Redesigning a nanobody against a Yersiniaceae transcriptional regulator

The surface this nanobody covers is made of two short stretches of helix and the loops beside them, where leucines sit among glutamates, serines and a lysine. It belongs to a transcriptional regulator from Yersiniaceae, and the sequence shown may be just one domain of that protein. All the structures and effects described here come from computation, with no experiment behind them.

Target sequence: MNTGNTISNRAKSRRIELGLTQAEVAELAGITQQSYQQLEAGKTKKPRNLLEISSALKCTAQWLMYGKAKLSA

Starting nanobody: QVQLVESGGGLVQAGGSLRLSCTASGYTGIFDLMAWYRQAPGKERELVAAISDDGRTVYADSVKGRFTISRDNTKNTVSLQMDSLKPEDTAVYYCNAWGFAGSFLSTEDFWGQGTQVTVSS

Predicted structure:
Amino acid sequence: MNTGNTISNRAKSRRIELGLTQAEVAELAGITQQSYQQLEAGKTKKPRNLLEISSALKCTAQWLMYGKAKLSA
Amino acid sequence: QVQLVESGGGLVQAGGSLRLSCTASGYTGIFDLMAWYRQAPGKERELVAAISDDGRTVYADSVKGRFTISRDNTKNTVSLQMDSLKPEDTAVYYCNAWGFAGSFLSTEDFWGQGTQVTVSS
């Protein structure tokens, strides 16, 4: 599933919007670039450092994990 | 009312140094992320450096080893020490601060008005 409704696609889209590399997001979040890369590749469904990743992407953890659909439920 | 005020810009010869400073007035918390961006004429705005609330930093490749970002959480101040300046560093530099607005569901993103840095050859 490669749509705008996944955590992977939201993270990637937000990072590009901010003009950040994967390495930069990882460093700000305090995780390895490999771990961040796996999130964007769809291999991580529940990232450990969710709050730190969302702060590096200047967004809420709720939006990163669920987008707007979870707020509607 | 939160305002970000930049200072320290100006004209300097290549090889010189400047220190930019930015203070957030009207904010009583600690921003999760503070940063410096720059925009040169005819180019898109780009990240120069960012620093998290606990001191993790990133730098654009073009400034690594020459620029140092730091912050003082007690004064809500972020600074950028710029050494070994090059004409390519000429740009308007913008201070940025981002954080949560009273809950994890609400965020704030503040920008300064910018300060000009001009590096002459």
């Amino acid at each position: 599933m490669n749509t705008g409704n996944t955590i992977s696609n939201r993270a990637k889209s937000r990072r590009i919007e901010l003009g950040l590399t994967q390495a930069e997001v990882a460093e700000l979040a305090g995780i390895t670039q490999q771990s961040y890369q796996q999130l964007e590749a769809g291999k991580t469904k529940k990232p450990r450092n969710l709050l730190e990743i969302s702060s590096a992407l200047k967004c809420t953890a709720q939006w990163l994990m669920y987008g707007k659909a979870k707020l509607s439920a | 009312q939160v305002q970000l005020v930049e200072s320290g810009g100006g004209l300097v010869q290549a090889g010189g140094s400047l220190r930019l400073s930015c203070t957030a007035s009207g904010y009583t918390g600690i921003f999760d992320l503070m940063a410096w961006y720059r925009q040169a004429p005819g180019k898109e705005r780009e990240l120069v450096a960012a620093i998290s609330d606990d001191g993790r930093t990133v730098y654009a490749d073009s400034v690594k080893g020459r620029f140092t970002i730091s912050r003082d959480n007690t004064k809500n101040t972020v600074s950028l020490q710029m050494d070994s300046l090059k004409p390519e560093d000429t740009a308007v530099y913008y201070c940025n601060a981002w954080g949560f607005a009273g809950s994890f569901l609400s965020t704030e993103d503040f920008w300064g008005q910018g300060t000009q840095v001009t590096v002459s050859s």

Residues are numbered sequentially along each chain, without an antibody numbering scheme. In the starting model, the binder's L33 in CDR1 and A50, R56 and V58 in CDR2 gather around target L28. Binder N96, W98 and D109 in CDR3 meet target K58, and F100 and L105 reach further along the target chain. Each variant makes one or more replacements in the binder and is compared with the baseline, the best design up to that point.

L33Y ranks worse than the starting design. The CDR1 leucine lies against both L28 and K58 of the target, and with tyrosine in its place the complex cannot be modelled with confidence. A plausible reading is that the space between these residues is too tight for a large, rigid ring.

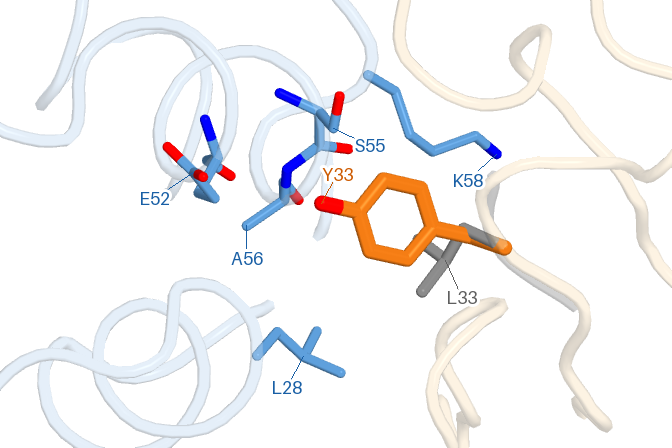
L33Y laid onto the earlier pose near target L28 and K58, with the old side chain in gray, the new one in orange and target residues in blue. Only one of the repeated predictions is pictured each time, with dashes for its possible hydrogen bonds; the text counts only contacts that most of the models share.

S52D + R56N + D109R ranks far worse and yields no reliable pose. In the baseline, binder S52 grazes target L28, R56 lies over L28 and G30 and hydrogen bonds to the L28 backbone, and D109 forms a salt bridge with target K58. Asparagine has much less reach than arginine, and an arginine at 109 would face a like charge. Either could hurt, but this variant cannot separate them.

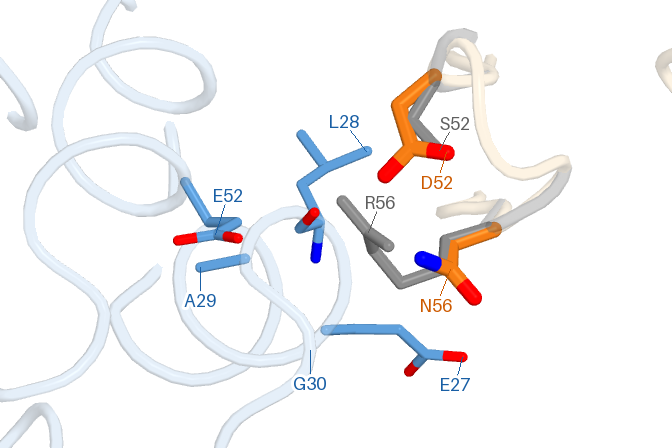
R56N and S52D laid onto the earlier pose, beside target E27, L28, A29 and G30.

W98R is predicted to be strongly deleterious. The CDR3 tryptophan rests on target S55, K58 and C59, whereas the arginine version has no dependable placement on the target. Losing a broad aromatic face and bringing a positive charge next to the lysine probably both contribute.

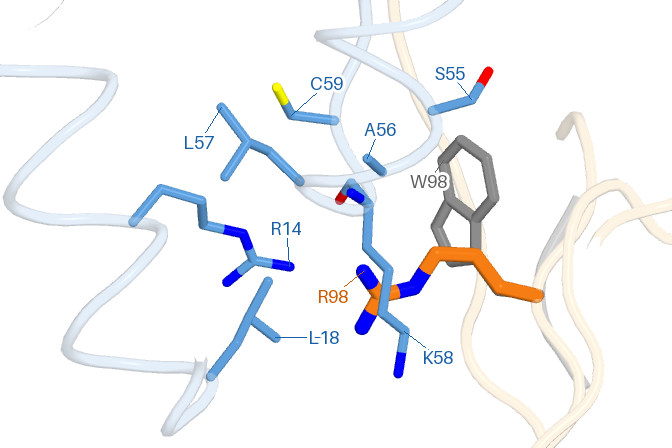
W98R laid onto the earlier pose, with target S55, K58 and C59 among the residues drawn.

L33Y + R56W + L105K also ranks much lower, and its binding geometry is uncertain. It repeats the tyrosine that was unfavorable alone, trades the arginine's hydrogen-bonding tip for a bulky ring, and puts a charge where the CDR3 leucine leans on target Q62. How much each adds to the drop is unknown.

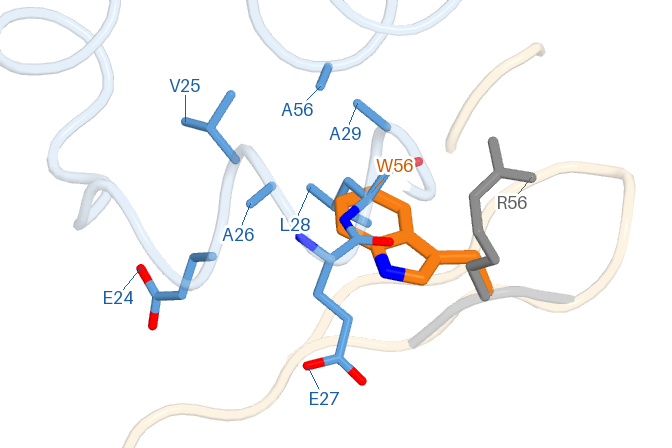
R56W laid onto the earlier pose, near target E24, E27, L28 and A29.

T57A ranks better and becomes the baseline. Threonine and alanine alike only brush target E27 from this CDR2 position, but the neighboring binder R56 gains a hydrogen bond to the E27 backbone. The benefit may therefore be indirect, with a smaller side chain letting the loop settle differently.

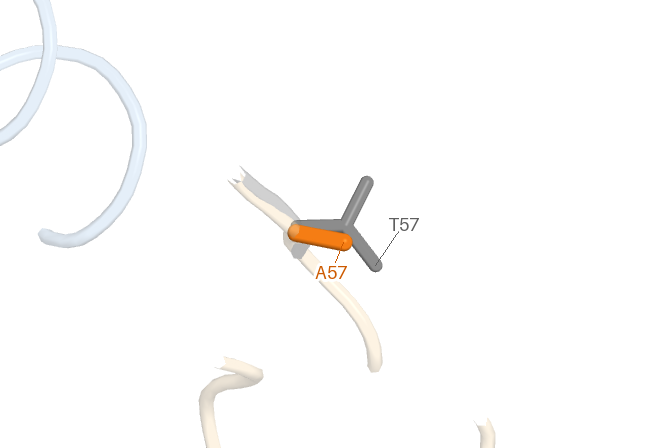
Close-up of T57A, with no target residue near enough to be drawn.

D54S + F104G + S106E is predicted to be beneficial, and all three replacements are carried forward. Binder position 54 in CDR2 has no persistent contact before or after, and CDR3 positions 104 and 106 give up their faint contact with target T60. Elsewhere, binder R56 loses its hydrogen bonds to the E27 and L28 backbone but gains contact with target A29, while F100 settles against T60 and D109 against K58. The loops may be adjusting, though these contacts do not show which replacement helps.

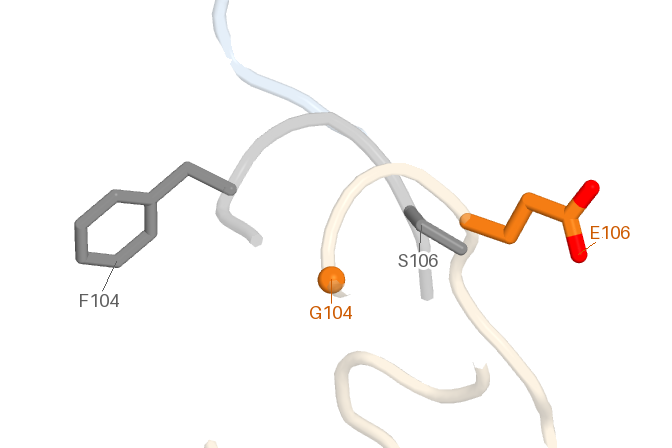
Close-up of S106E and F104G, with no target residue within drawing range.

With D32N the design ranks higher again, and the asparagine joins the baseline. This CDR1 position hydrogen bonds to target S55 with either side chain, so the contacts do not explain the gain. One possibility is that a neutral amide is easier to place in an interface than a carboxylate, which pays more for shedding water.

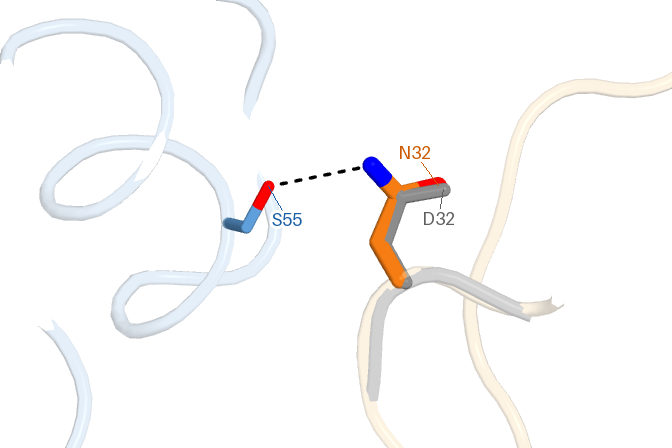
Close-up of D32N with target S55.

L33F + R56S + V58K ranks far lower, with no trustworthy model of the complex. All three binder positions touch target L28 in the baseline, where R56 spans E27 through G30 and V58 also meets E24 and E27. A lysine might seem a good match for those glutamates, but it replaces a compact nonpolar contact, while serine removes most of the arginine's reach and phenylalanine may crowd position 33. The individual effects remain unresolved.

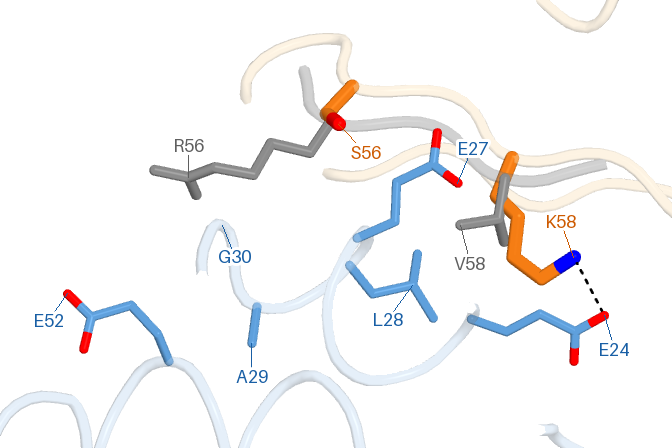
Close-up of V58K and R56S, with target E24, E27, L28 and G30 among the residues drawn.

W98F is predicted to be neutral, so the baseline keeps its tryptophan. Phenylalanine still covers target S55 and K58 but no longer reaches C59, which binder T107 now touches. Binder F100 shifts from target T60 to L51, and the N32 hydrogen bond disappears. Set beside the arginine result, this suggests that an aromatic face matters more here than tryptophan's full size.

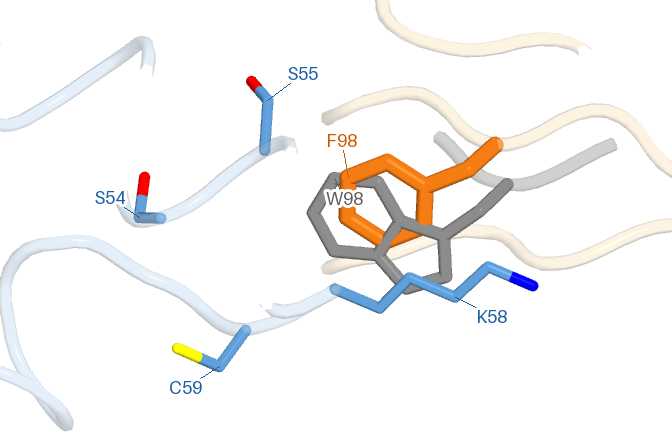
Close-up of W98F with target S54, S55, K58 and C59.

F100L ranks about the same and is not adopted. Leucine lies against target T60 as the CDR3 phenylalanine does, so this contact apparently needs no ring. Binder T107 picks up target C59, while N32 loses its hydrogen bond and D109 packs less closely with K58, keeping the salt bridge.

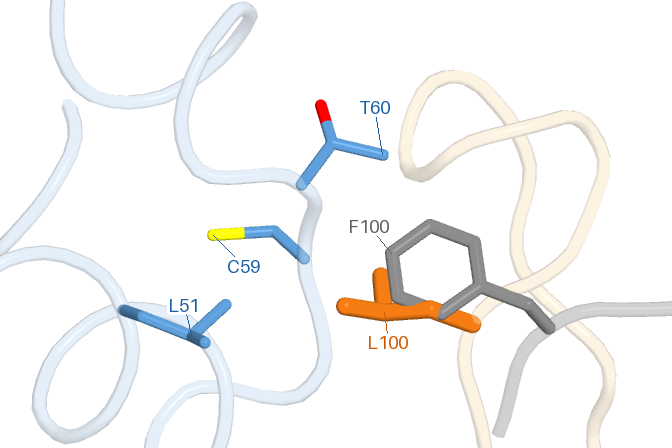
Close-up of F100L with target L51, C59 and T60.

D109E leaves the ranking essentially unchanged, and aspartate stays. The longer glutamate preserves the salt bridge to target K58, though not the packing against it. Binder Y37 gains a hydrogen bond to that lysine and T107 meets C59, while the contacts of N32 with S55 and F100 with T60 drop out. Either acid seems able to supply the negative charge.

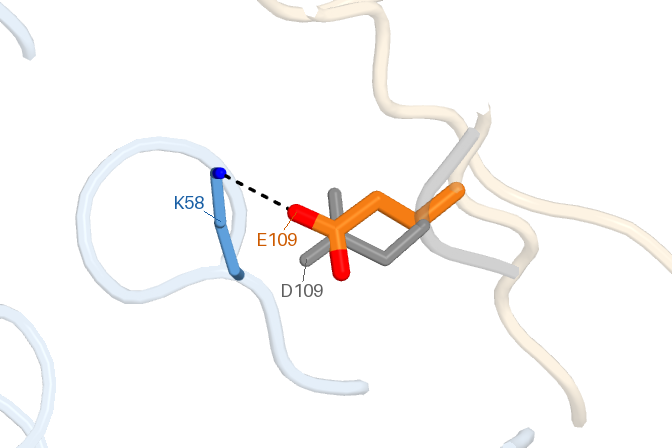
Close-up of D109E with target K58.

N32R + S52Q + R56I ranks far worse. Binder R32 still hydrogen bonds to target S55, Q52 hydrogen bonds to the L28 backbone and touches L28 and E52, and framework L47 meets target L20. Isoleucine at 56, however, keeps only L28 from the stretch that arginine covers. That loss may contribute, though it is not isolated, and the new contacts are evidently no guarantee of a better rank.

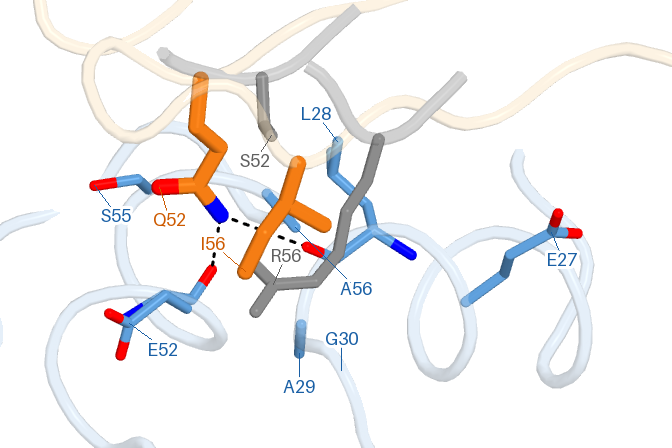
Close-up of R56I and S52Q, with target E27, L28, A29, G30 and E52 among the residues drawn.

For N32M + L33R + D109R the prediction is strongly deleterious, and no convincing pose emerges. Methionine lacks the amide that bonds to target S55. The arginines replace the leucine and aspartate that both contact target K58, so repulsion around that lysine is a reasonable but unproven explanation.

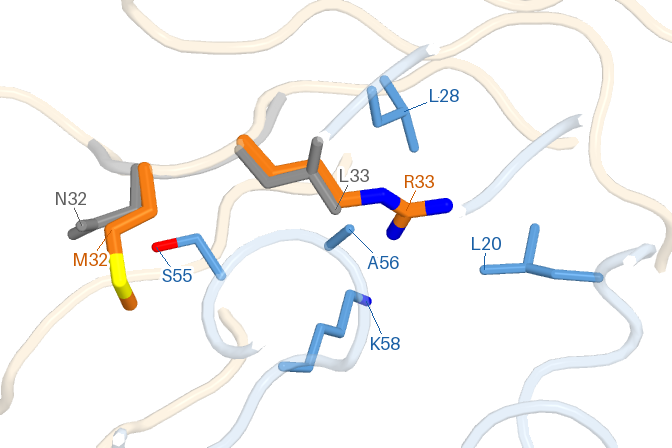
L33R and N32M laid onto the earlier pose, near target L28, S55 and K58.

N96F on its own ranks much lower. The CDR3 asparagine hydrogen bonds to target K58, and with phenylalanine the modelled complex becomes unreliable. The ring cannot make that bond and is considerably larger, so the lysine probably loses a partner and is crowded as well.

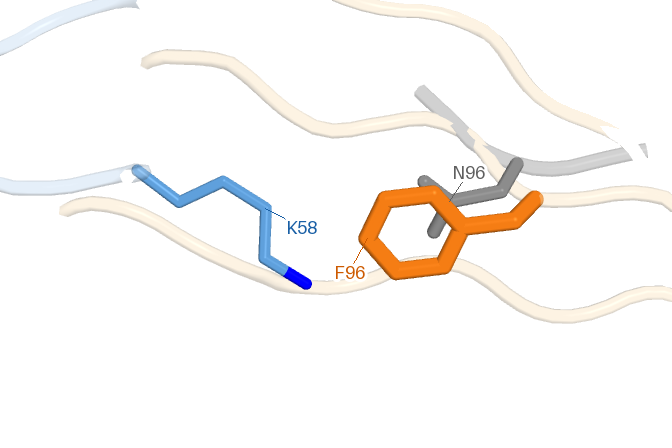
Close-up of N96F with target K58.

I51Y ranks worse. This CDR2 isoleucine has only marginal contact with target L28, the tyrosine has no lasting target contact, and binder R56 loses its contact with E27. Position 51 usually points into a nanobody's own core, so the larger ring may disturb the support for the loop.

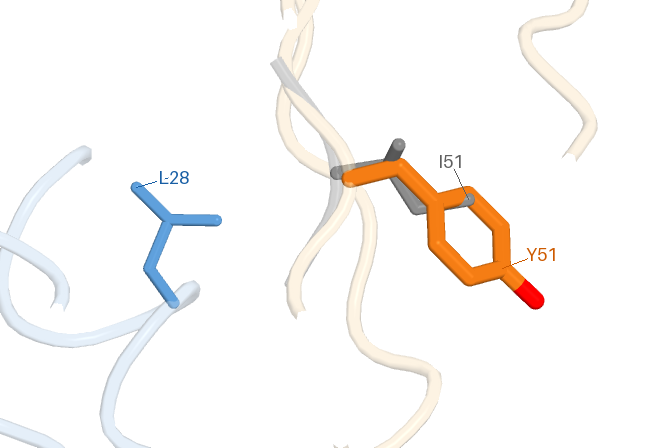
Close-up of I51Y with target L28.

L33P is predicted to make little difference, and the leucine is retained. Proline stays against target K58 but loses L28, which binder S52 now packs against. Binder R56 also lets go of L28, F100 leaves T60, and N32 touches S55 without a hydrogen bond. Since proline is tolerated and tyrosine is not, position 33 seems to accept shrinking more readily than enlarging.

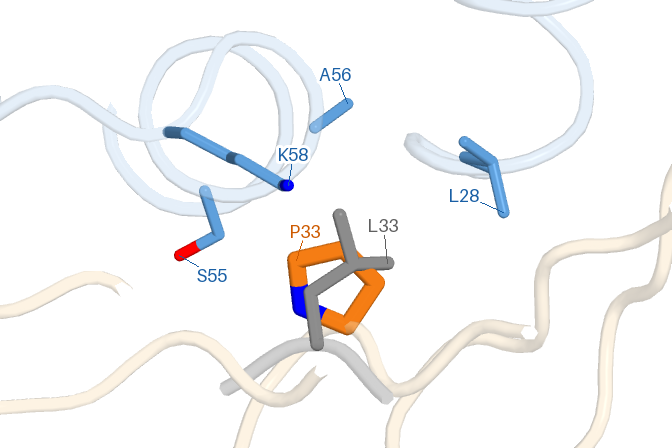
Close-up of L33P with target L28, S55, A56 and K58.

R56L + W98Y + D109Q ranks far below the baseline and cannot be confidently placed on the target. Leucine shortens the side chain lying across target E27 to G30, tyrosine brings a hydroxyl to the site over S55, K58 and C59, and glutamine removes the charge behind the K58 salt bridge. Given that phenylalanine is tolerated at 98, the other two are natural suspects, but tyrosine is never tested alone.

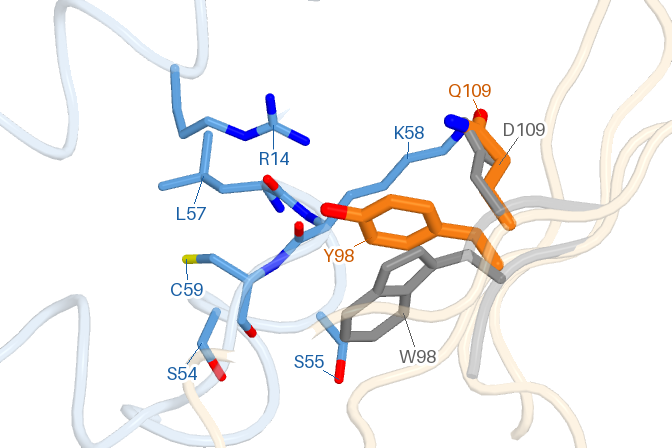
W98Y and D109Q laid onto the earlier pose, near target S55, K58 and C59.

The best design overall carries D32N + D54S + T57A + F104G + S106E. It ranks far better than the start, and its predicted interface is confident.

Final nanobody: QVQLVESGGGLVQAGGSLRLSCTASGYTGIFNLMAWYRQAPGKERELVAAISDSGRAVYADSVKGRFTISRDNTKNTVSLQMDSLKPEDTAVYYCNAWGFAGSGLETEDFWGQGTQVTVSS

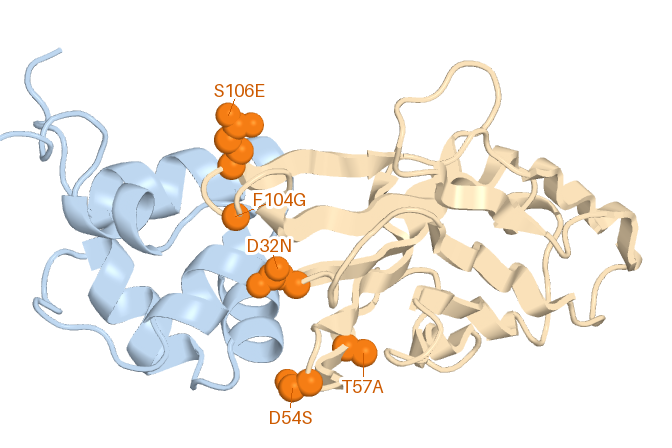
The whole final complex, with the target in pale blue, the binder in pale orange and side chains that differ from the start as orange spheres.

The predictions favor a binder that holds target K58 and L28 together. Around K58, they favor a small hydrogen-bonding side chain at binder position 96, an acid of either length at 109, and tryptophan or phenylalanine at 98. A compact nonpolar residue suits position 33, with leucine reaching both K58 and L28. On the L28 side, the best model keeps binder A50, V58 and a long R56 lying along the end of the helix, although those positions are never varied alone. Asparagine is preferred to aspartate at 32, facing target S55, and either phenylalanine or leucine serves at 100, facing T60.

The changes to avoid, by these predictions, are tyrosine at binder position 33 or 51, phenylalanine at 96 and arginine at 98. Replacing R56 or removing the negative charge at 109 also looks risky, on evidence from combined replacements only. The predicted gains come from keeping the central side chains and making changes around them, such as the smaller alanine at 57 and the neutral amide at 32.